Side-chain replacements in a nanobody modelled against a MarR family regulator

A tyrosine on a strand of the target lies within reach of both CDR2 and CDR3 of the starting binder, a 126-residue nanobody. The target is a MarR family transcriptional regulator from Denitratisoma. All structures and outcomes here reflect a model's prediction of the interface, and none is a laboratory measurement.

Target sequence: MLFANLKRIREFERKNLPFMTSLEDREILLTIGYAQEQGHPVCFKNLTLSMDNLKRFGLGSAATIRRRVMRLIARGALEKYPADHDGRIVYLVLSEKSQRLFARYSGVMTSLYWR

Starting nanobody sequence: QVQLQESGGGLVQAGGSLRLSCAASGSISSNNTMGWYRQAPGKEREFVAGIYLSVITNYADSVKGRFTISRDNAKNTVYLQMNSLKPEDTAVYYCAVSRRRIPRSDWGKAGRYDYWGQGTQVTVSS

A model of the two together, with the target as the first chain:
């Protein structure tokens, strides 16, 4: 049952998160989602410092991570959120679309427990 | 279902301090914009302060430098520390939350907030 449930989770992700094209993009989205949920959102200006754990897990160079983030923004998976009126501080957050799609993830986890 | 419970209001002399608290239900998190509004008798409800993602804040000009909004994520509670209180701060203070992301420039638009607390009275005597 465990691996069947893990496979269903991955199939849900493929079907419902169409802007994900790689496992690396998935890890970036999860890292950003976790950071904002914990109240420590990733600052766009200091992106590579905030993503240091991703570099340690082999997700690529700082330049590669930045390129993937820019592509995720262009695809509407991530958004910039200005934290002040001058735009000096800008955070990365999941887009509203991404947040709604990730929220359905709780429903998938609940349905797996049903059987 | 969203529940907001305000506390900390009361009577204080001018120059004094109060701390308001707004405890939110578990369905509300730092991913929701939360704010404080106030309404004095005969006046429209006005924005006081807001917070998003625990670190992004905004204040009405009339309270900047005197009021501080903060969030305790472990207690799912937002605080409004009010210092150097003036008689014109006398009002019912309301906690509000939005389920959708609000652009920071719109935090002062009461229509953007979906749920409101019952309010807590703050009275500042001269």
């Amino acid at each position: 049952m465990l691996f069947a449930n893990l496979k269903r989770i991955r199939e849900f992700e493929r079907k419902n998160l169409p802007f994900m094209t790689s496992l690396e993009d998935r890890e970036i989205l999860l890292t950003i989602g976790y950071a904002q949920e914990q109240g420590h959102p990733v600052c766009f200006k200091n992106l590579t410092l905030s993503m240091d754990n991703l570099k340690r897990f082999g997700l690529g160079s700082a330049a590669t991570i930045r390129r993937r983030v820019m592509r995720l923004i262009a695809r509407g998976a991530l958004e910039k959120y200005p934290a002040d009126h001058d735009g000096r501080i800008v955070y990365l957050v999941l887009s509203e679309k991404s947040q709604r799609l990730f929220a359905r993830y709780s429903g998938v986890m609940t349905s797996l427990y049903w059987r | 279902q969203v529940q907001l419970q305000e506390s900390g209001g009361g009577l204080v002399q001018a120059g004094g301090s109060l701390r308001l608290s707004c405890a939110a239900s578990g369905s509300i998190s730092s991913n929701n914009t939360m704010g404080w509004y106030r309404q004095a008798p005969g006046k429209e409800r006005e924005f006081v302060a807001g917070i998003y993602l625990s670190v992004i804040t905004n204040y009405a000009d009339s309270v900047k430098g005197r009021f501080t909004i903060s969030r305790d994520n472990a207690k799912n509670t937002v605080y409004l520390q009010m210092n150097s209180l003036k008689p014109e701060d006398t009002a019912v203070y309301y906690c509000a939350v939005s389920r959708r992301r609000i652009p920071r420039s719109d935090w002062g638009k009461a229509g953007r907030y979906d749920y409101w607390g019952q309010g807590t009275q703050v009275t500042v005597s001269s």

Numbering is sequential along each chain and follows no antibody scheme. The tyrosine is target Tyr81, flanked by strand residues Glu79, Tyr91 and Val93 and a loop carrying Ala83 to His85. The site also includes target Gln36 to Pro41, where a helix runs into a loop, and helical Glu96 and Gln99. Every replacement is in the binder, and each design is built on and compared with the best so far, called the reference.

Design 1 combines L53F in CDR2 with R100E, R101P and P103E in CDR3. Leu53 rests against target Gln36 and Pro41, while Arg100 and Pro103 graze target Glu96 and Tyr81, respectively. Arg101 forms a salt bridge with target Glu79, packs against Tyr81, Val93 and Glu96, and hydrogen-bonds to Leu94, Glu96 and Gln99. Here the replacements are predicted to lower binding sharply. No reliable pose emerges. Losing the arginine's network and adding acids near an acidic patch could both contribute.

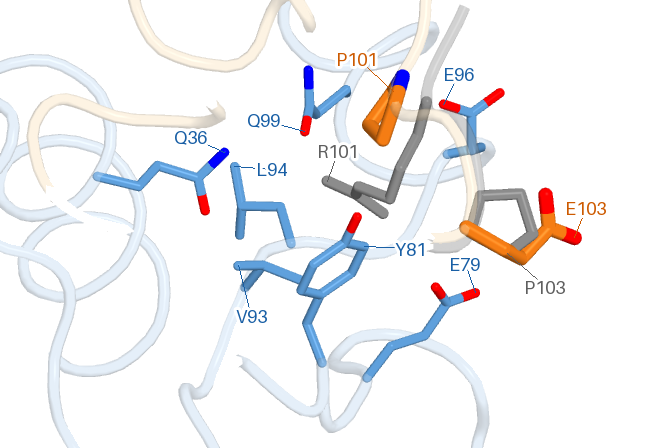
R101P and P103E laid onto the reference pose near target Glu79, Tyr81 and Glu96, with old side chains gray, new ones orange and target residues blue. Only one of the repeated predictions is pictured each time, with dashes for its possible hydrogen bonds; the text follows the consensus of the predictions, so the two can differ.

Design 2 carries S54T and V55Y in CDR2 and I102D and R104Y in CDR3. Ser54 contacts target Gly39, and Val55 contacts target Pro41 and Tyr91. The backbones of Ile102 and Arg104 hydrogen-bond to target Tyr81, and Arg104 also lies against Ala83 and Asp84, bonding to the Ala83 backbone. This set greatly weakens modelled binding to the target. The binder cannot be placed with confidence, and no single replacement can be blamed.

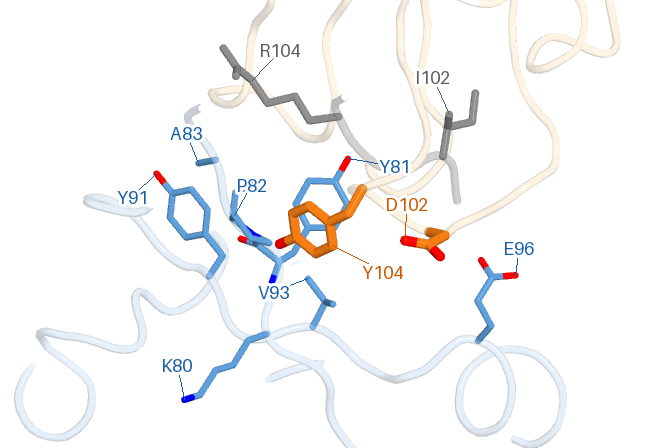
R104Y and I102D laid onto the reference pose near target Tyr81, Pro82 and Ala83.

Design 3 makes R104L alone, replacing the arginine that lies along target Ala83 and Asp84. The predicted outcome is a gain of affinity, and this becomes the reference. Leu104 keeps the backbone bond to target Tyr81 and packs against Ala83, Asp84 and now His85. Binder Ser54 gains a backbone bond to target Gly39, while binder Ser30 loses its hydrogen bonds. Despite the nearby aspartate, this loop seems to reward nonpolar packing more than positive charge.

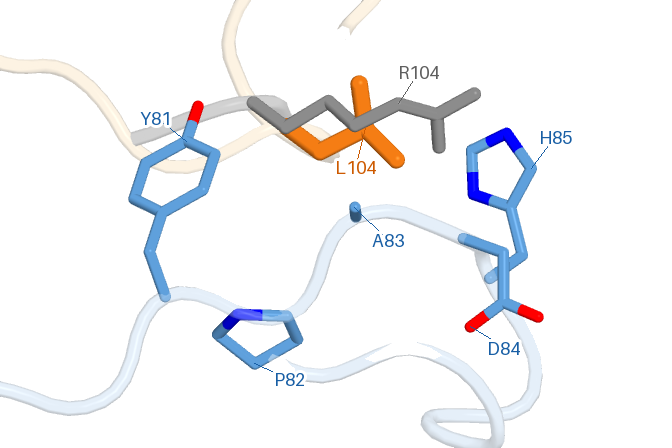
R104L beside target Tyr81, Ala83, Asp84 and His85.

Design 4 pairs S30H in CDR1 with R100S and R101S. Ser30 and Arg100 make only glancing contacts, whereas Arg101 reaches across the target from Glu79 to Gln99. Here the replacements are expected to lower binding considerably. No dependable pose is found. Serine is probably too short to stand in for Arg101, although that replacement is not isolated.

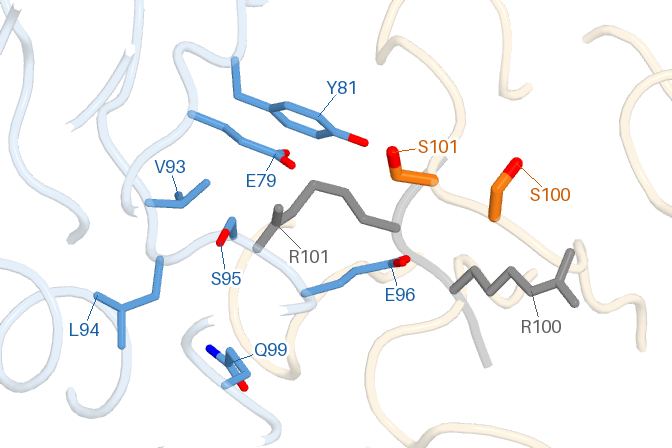
R101S and R100S near target Glu79, Tyr81, Glu96 and Gln99.

Design 5 makes Y52F in CDR2, where the tyrosine packs against target Tyr81. This replacement leaves predicted binding about as it is, and the reference stands. Phe52 makes the same contact, with some contacts shifting elsewhere, which suggests that the hydroxyl is dispensable.

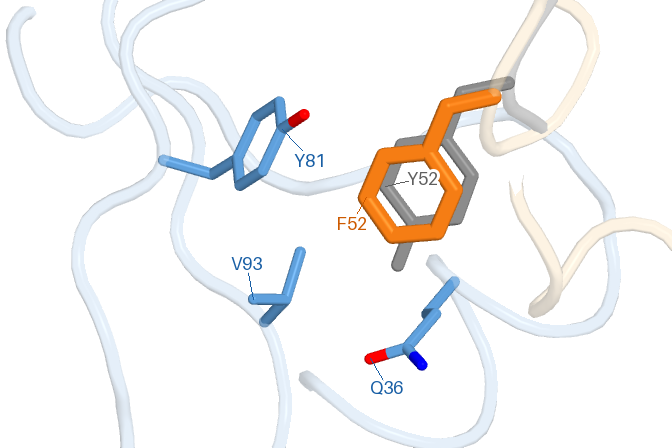
Y52F near target Gln36, Tyr81 and Val93.

Design 6 makes L53T, replacing a leucine that now covers target Gln36, Gly39 and Pro41. The predicted outcome is a loss of affinity. Thr53 keeps Gly39 and Pro41 but no longer packs against Gln36, and binder Arg101 loses its bond to target Gln99. The shorter, more polar side chain probably fills this space less well.

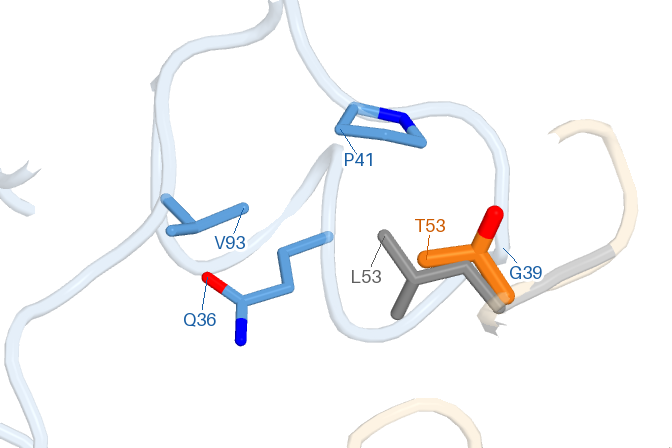
L53T near target Gln36, Gly39 and Pro41.

Design 7 makes I56K in CDR2, where the isoleucine sits among target Tyr81, Ala83 and Tyr91. Here the replacement lowers computed binding by a wide margin, and no credible pose remains. A likely reason is the cost of putting a charged amine into a largely nonpolar patch.

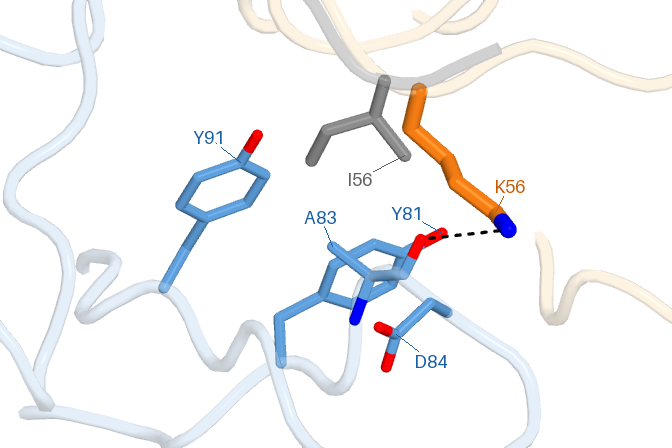
I56K near target Tyr81, Ala83 and Tyr91.

Design 8 makes R101P alone, at the arginine paired with target Glu79. This replacement strongly weakens predicted binding to the target, leaving the pose unresolved. Proline lacks the charge, the reach and the backbone NH of arginine, and it may also distort CDR3. It could by itself account for the result of design 1.

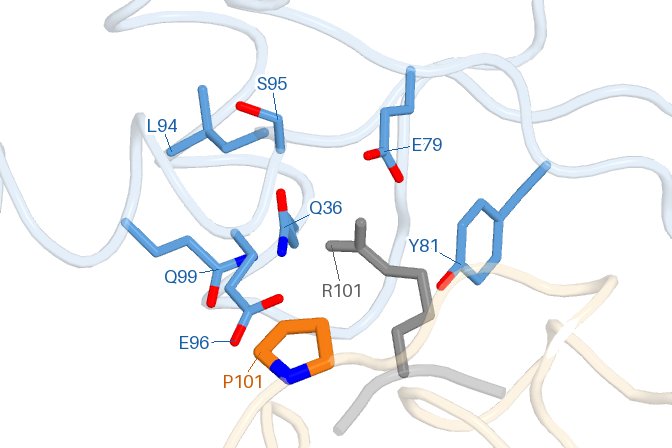
R101P near target Glu79, Tyr81, Leu94 and Glu96.

Design 9 combines S54A, L104F and W107F. Ser54 meets target Gly39, Leu104 lies along target Ala83 to His85, and Trp107 in CDR3 hydrogen-bonds to target Tyr81. The predicted outcome is a gain of affinity, and all three replacements enter the reference. Ala54 preserves the backbone bond to Gly39, Phe104 adds packing against Tyr81, and Phe107 only brushes that ring. The added aromatic packing may outweigh the lost hydrogen bonds and a new approach of binder Arg100 to target Arg100, but the contributions cannot be separated.

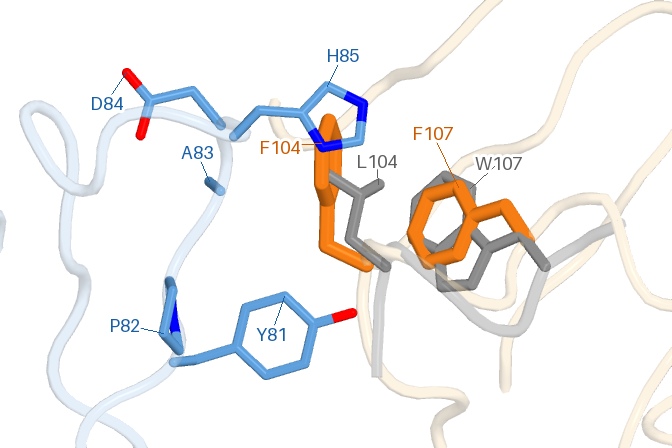
L104F and W107F near target Tyr81, Ala83 and Asp84.

Design 10 makes R99L, at a CDR3 position with no persistent target contact. Here the replacement keeps modelled binding roughly steady and is not retained. Leu99 also stays clear of the target. The two Arg100 residues separate, without evident net benefit.

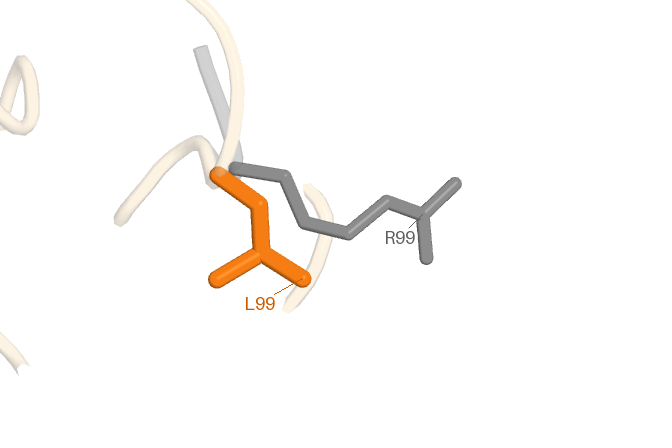
R99L, with no target residue close enough to be drawn.

Design 11 brings together Y52F, A54L, R99L and I102V. Tyr52 packs against target Tyr81, Ala54 meets target Gly39, Arg99 lies off the interface, and Ile102 bonds to Tyr81 through its backbone. This set strengthens predicted binding to the target and becomes the reference. Leu54 extends its packing to target His40, Val102 keeps the backbone bond, and binder Arg101 regains contacts with target Glu96. Since Y52F and R99L were each about neutral alone, the larger side chain at 54 is a plausible contributor, though no design isolates it.

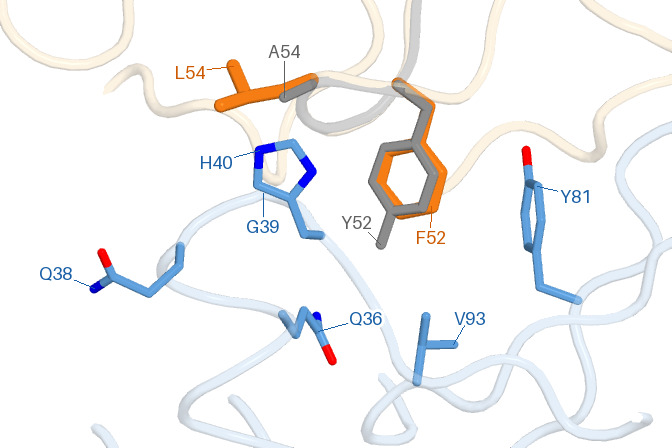
A54L and Y52F near target Gly39, His40 and Tyr81.

Design 12 makes L53N, again at the leucine against target Gln36, Gly39 and Pro41. The predicted outcome is a large loss of affinity. Asn53 trades packing against Gln36 for a hydrogen bond to its backbone, and binder Leu54 loses target His40. As with threonine, a polar group seems a poor substitute for leucine's nonpolar bulk, even when it finds a partner.

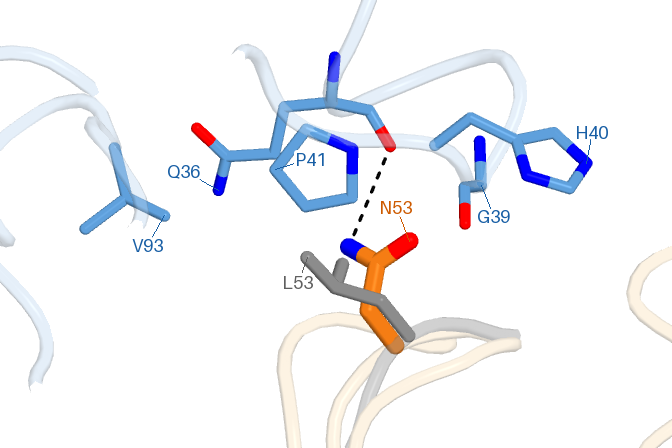
L53N near target Gln36, Gly39, His40 and Pro41.

Design 13 combines S30T and N31Y in CDR1 with L53T and I56Y. Ser30 grazes target Gln36 and Glu37, Asn31 hydrogen-bonds to Gln36, and Leu53 and Ile56 pack around target Pro41 and Tyr91, respectively. Here the replacements are predicted to lower binding steeply, and the model settles on no pose. L53T was already unfavorable alone, and the tyrosines may add crowding.

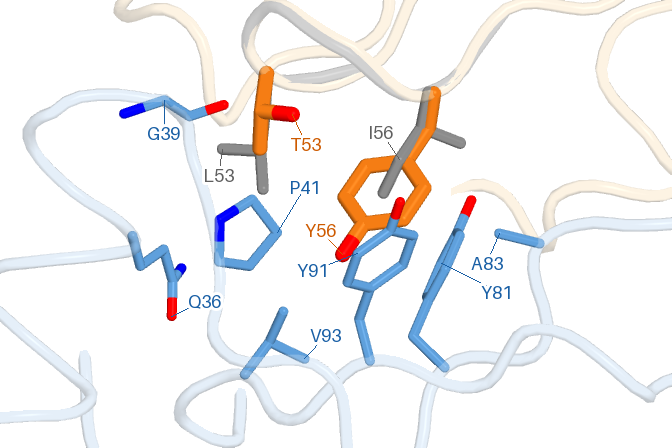
I56Y and L53T laid onto the reference pose near target Gln36, Pro41, Tyr81 and Tyr91.

Design 14 carries L53A, N58D, F104Y and F107Q. Leu53 covers target Gln36 to Pro41, and Phe104 spans target Tyr81 to His85. Asn58 in CDR2 and Phe107 lightly touch target His85 and Tyr81, respectively. This set markedly weakens computed binding to the target. Asp58 gains a hydrogen bond to His85 and Tyr104 keeps the phenylalanine's contacts, but Ala53 loses Gln36 and binder Arg101 loses some of its contacts. The small side chain at 53 is a reasonable suspect, given the earlier results there.

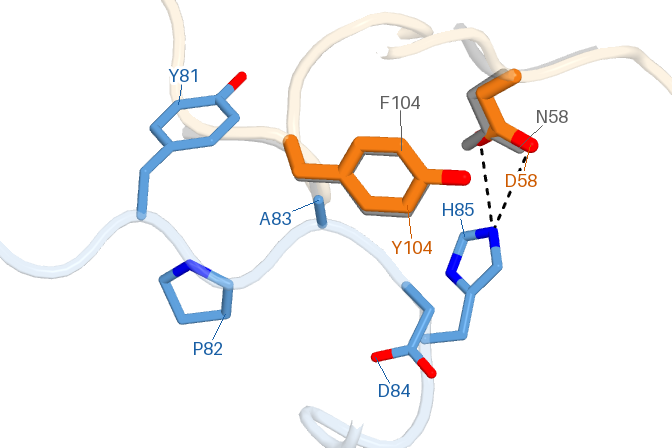
F104Y and N58D near target Tyr81, Asp84 and His85.

Design 15 makes V55G, removing a side chain that now rests on target His40 and Pro41. The predicted outcome is a large loss of affinity, with no trustworthy pose. Glycine presumably leaves a gap and may make CDR2 more flexible.

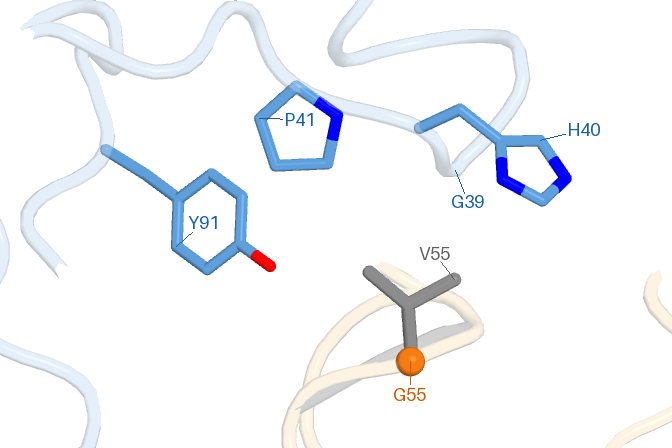
V55G laid onto the reference pose near target His40, Pro41 and Tyr91.

Design 16 makes R101L, at the arginine that links target Glu79, Tyr81 and Val93 to Gln99. Here the replacement lowers predicted binding. Leu101 retains packing against Tyr81 and Glu96 and the backbone bond to Glu96, but loses the salt bridge and the contacts with Val93, Leu94 and Gln99. Unlike proline, it preserves a pose, which suggests that the backbone and aliphatic stem do part of the work and the charged tip adds to it.

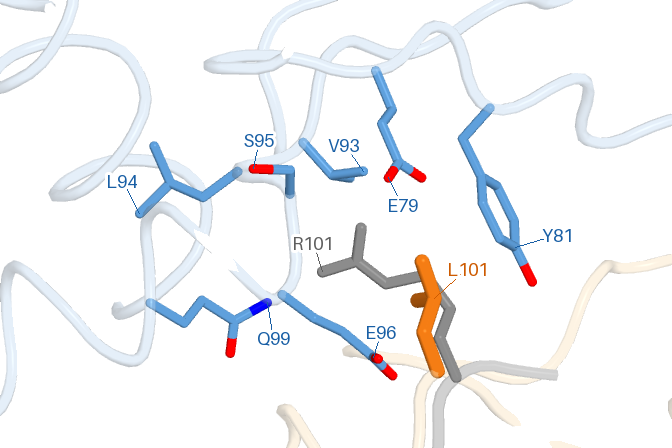
R101L near target Glu79, Tyr81, Val93 and Glu96.

Design 17 combines N58S, R100L, V102I and P103I. In the reference, binder Arg100 forms a salt bridge with target Glu96 and Val102 bonds to target Tyr81, while Asn58 and Pro103 make marginal contacts. This set greatly weakens modelled binding to the target. Ile102 keeps its backbone bond, but the salt bridge disappears and binder Arg101 stops packing against target Val93 and Glu96. The lost charge and a loop reshaped without its proline are both possible causes.

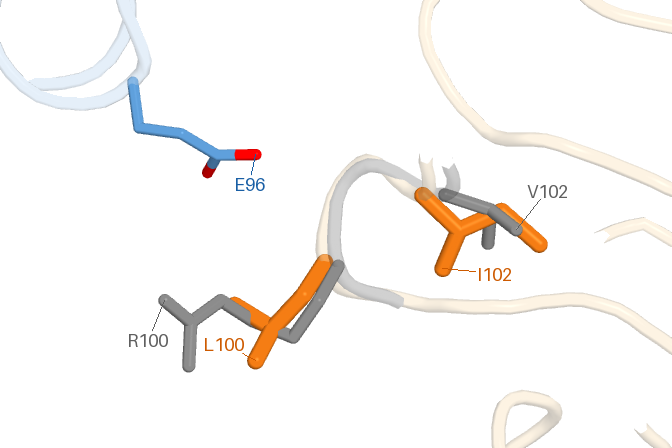
V102I and R100L with target Glu96.

The best design overall is design 11, which differs from the start by Y52F, S54L, R99L, I102V, R104F and W107F. Its predicted binding is far better than that of the start, although confidence in its interface is only moderate.

Final nanobody sequence: QVQLQESGGGLVQAGGSLRLSCAASGSISSNNTMGWYRQAPGKEREFVAGIFLLVITNYADSVKGRFTISRDNAKNTVYLQMNSLKPEDTAVYYCAVSLRRVPFSDFGKAGRYDYWGQGTQVTVSS

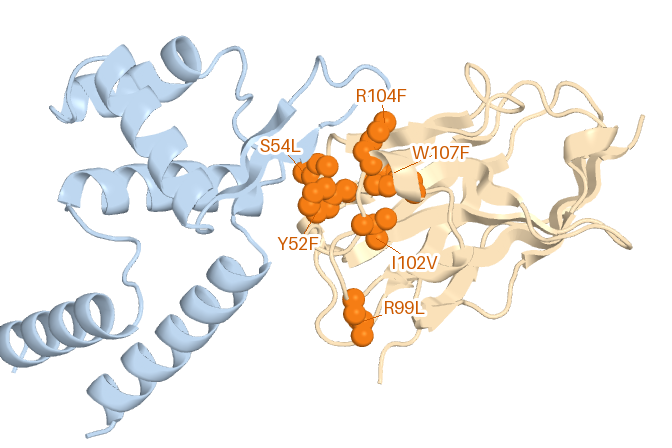
The whole final complex, with the target pale blue, the binder pale orange and side chains that differ from the start as orange spheres.

The predictions favor a binder that surrounds target Tyr81, with an aromatic ring at 52, isoleucine at 56 and backbone hydrogen bonds from 102 and 104. Position 104 does well with leucine or phenylalanine against the Ala83 to His85 loop of the target. CDR2 is best kept nonpolar along target Gln36 to Pro41, with leucine at 53, valine at 55 and, less certainly, leucine at 54. Positive charge is favored toward the target's glutamates, through arginine at 101 for Glu79 and, on weaker evidence, at 100 for Glu96.

The predictions disfavor proline or leucine at 101, shorter polar residues at 53, glycine at 55 and lysine at 56. A new hydrogen bond does not appear to repay lost packing at 53, whereas the hydroxyl at 52 and the charge at 99 seem to matter little.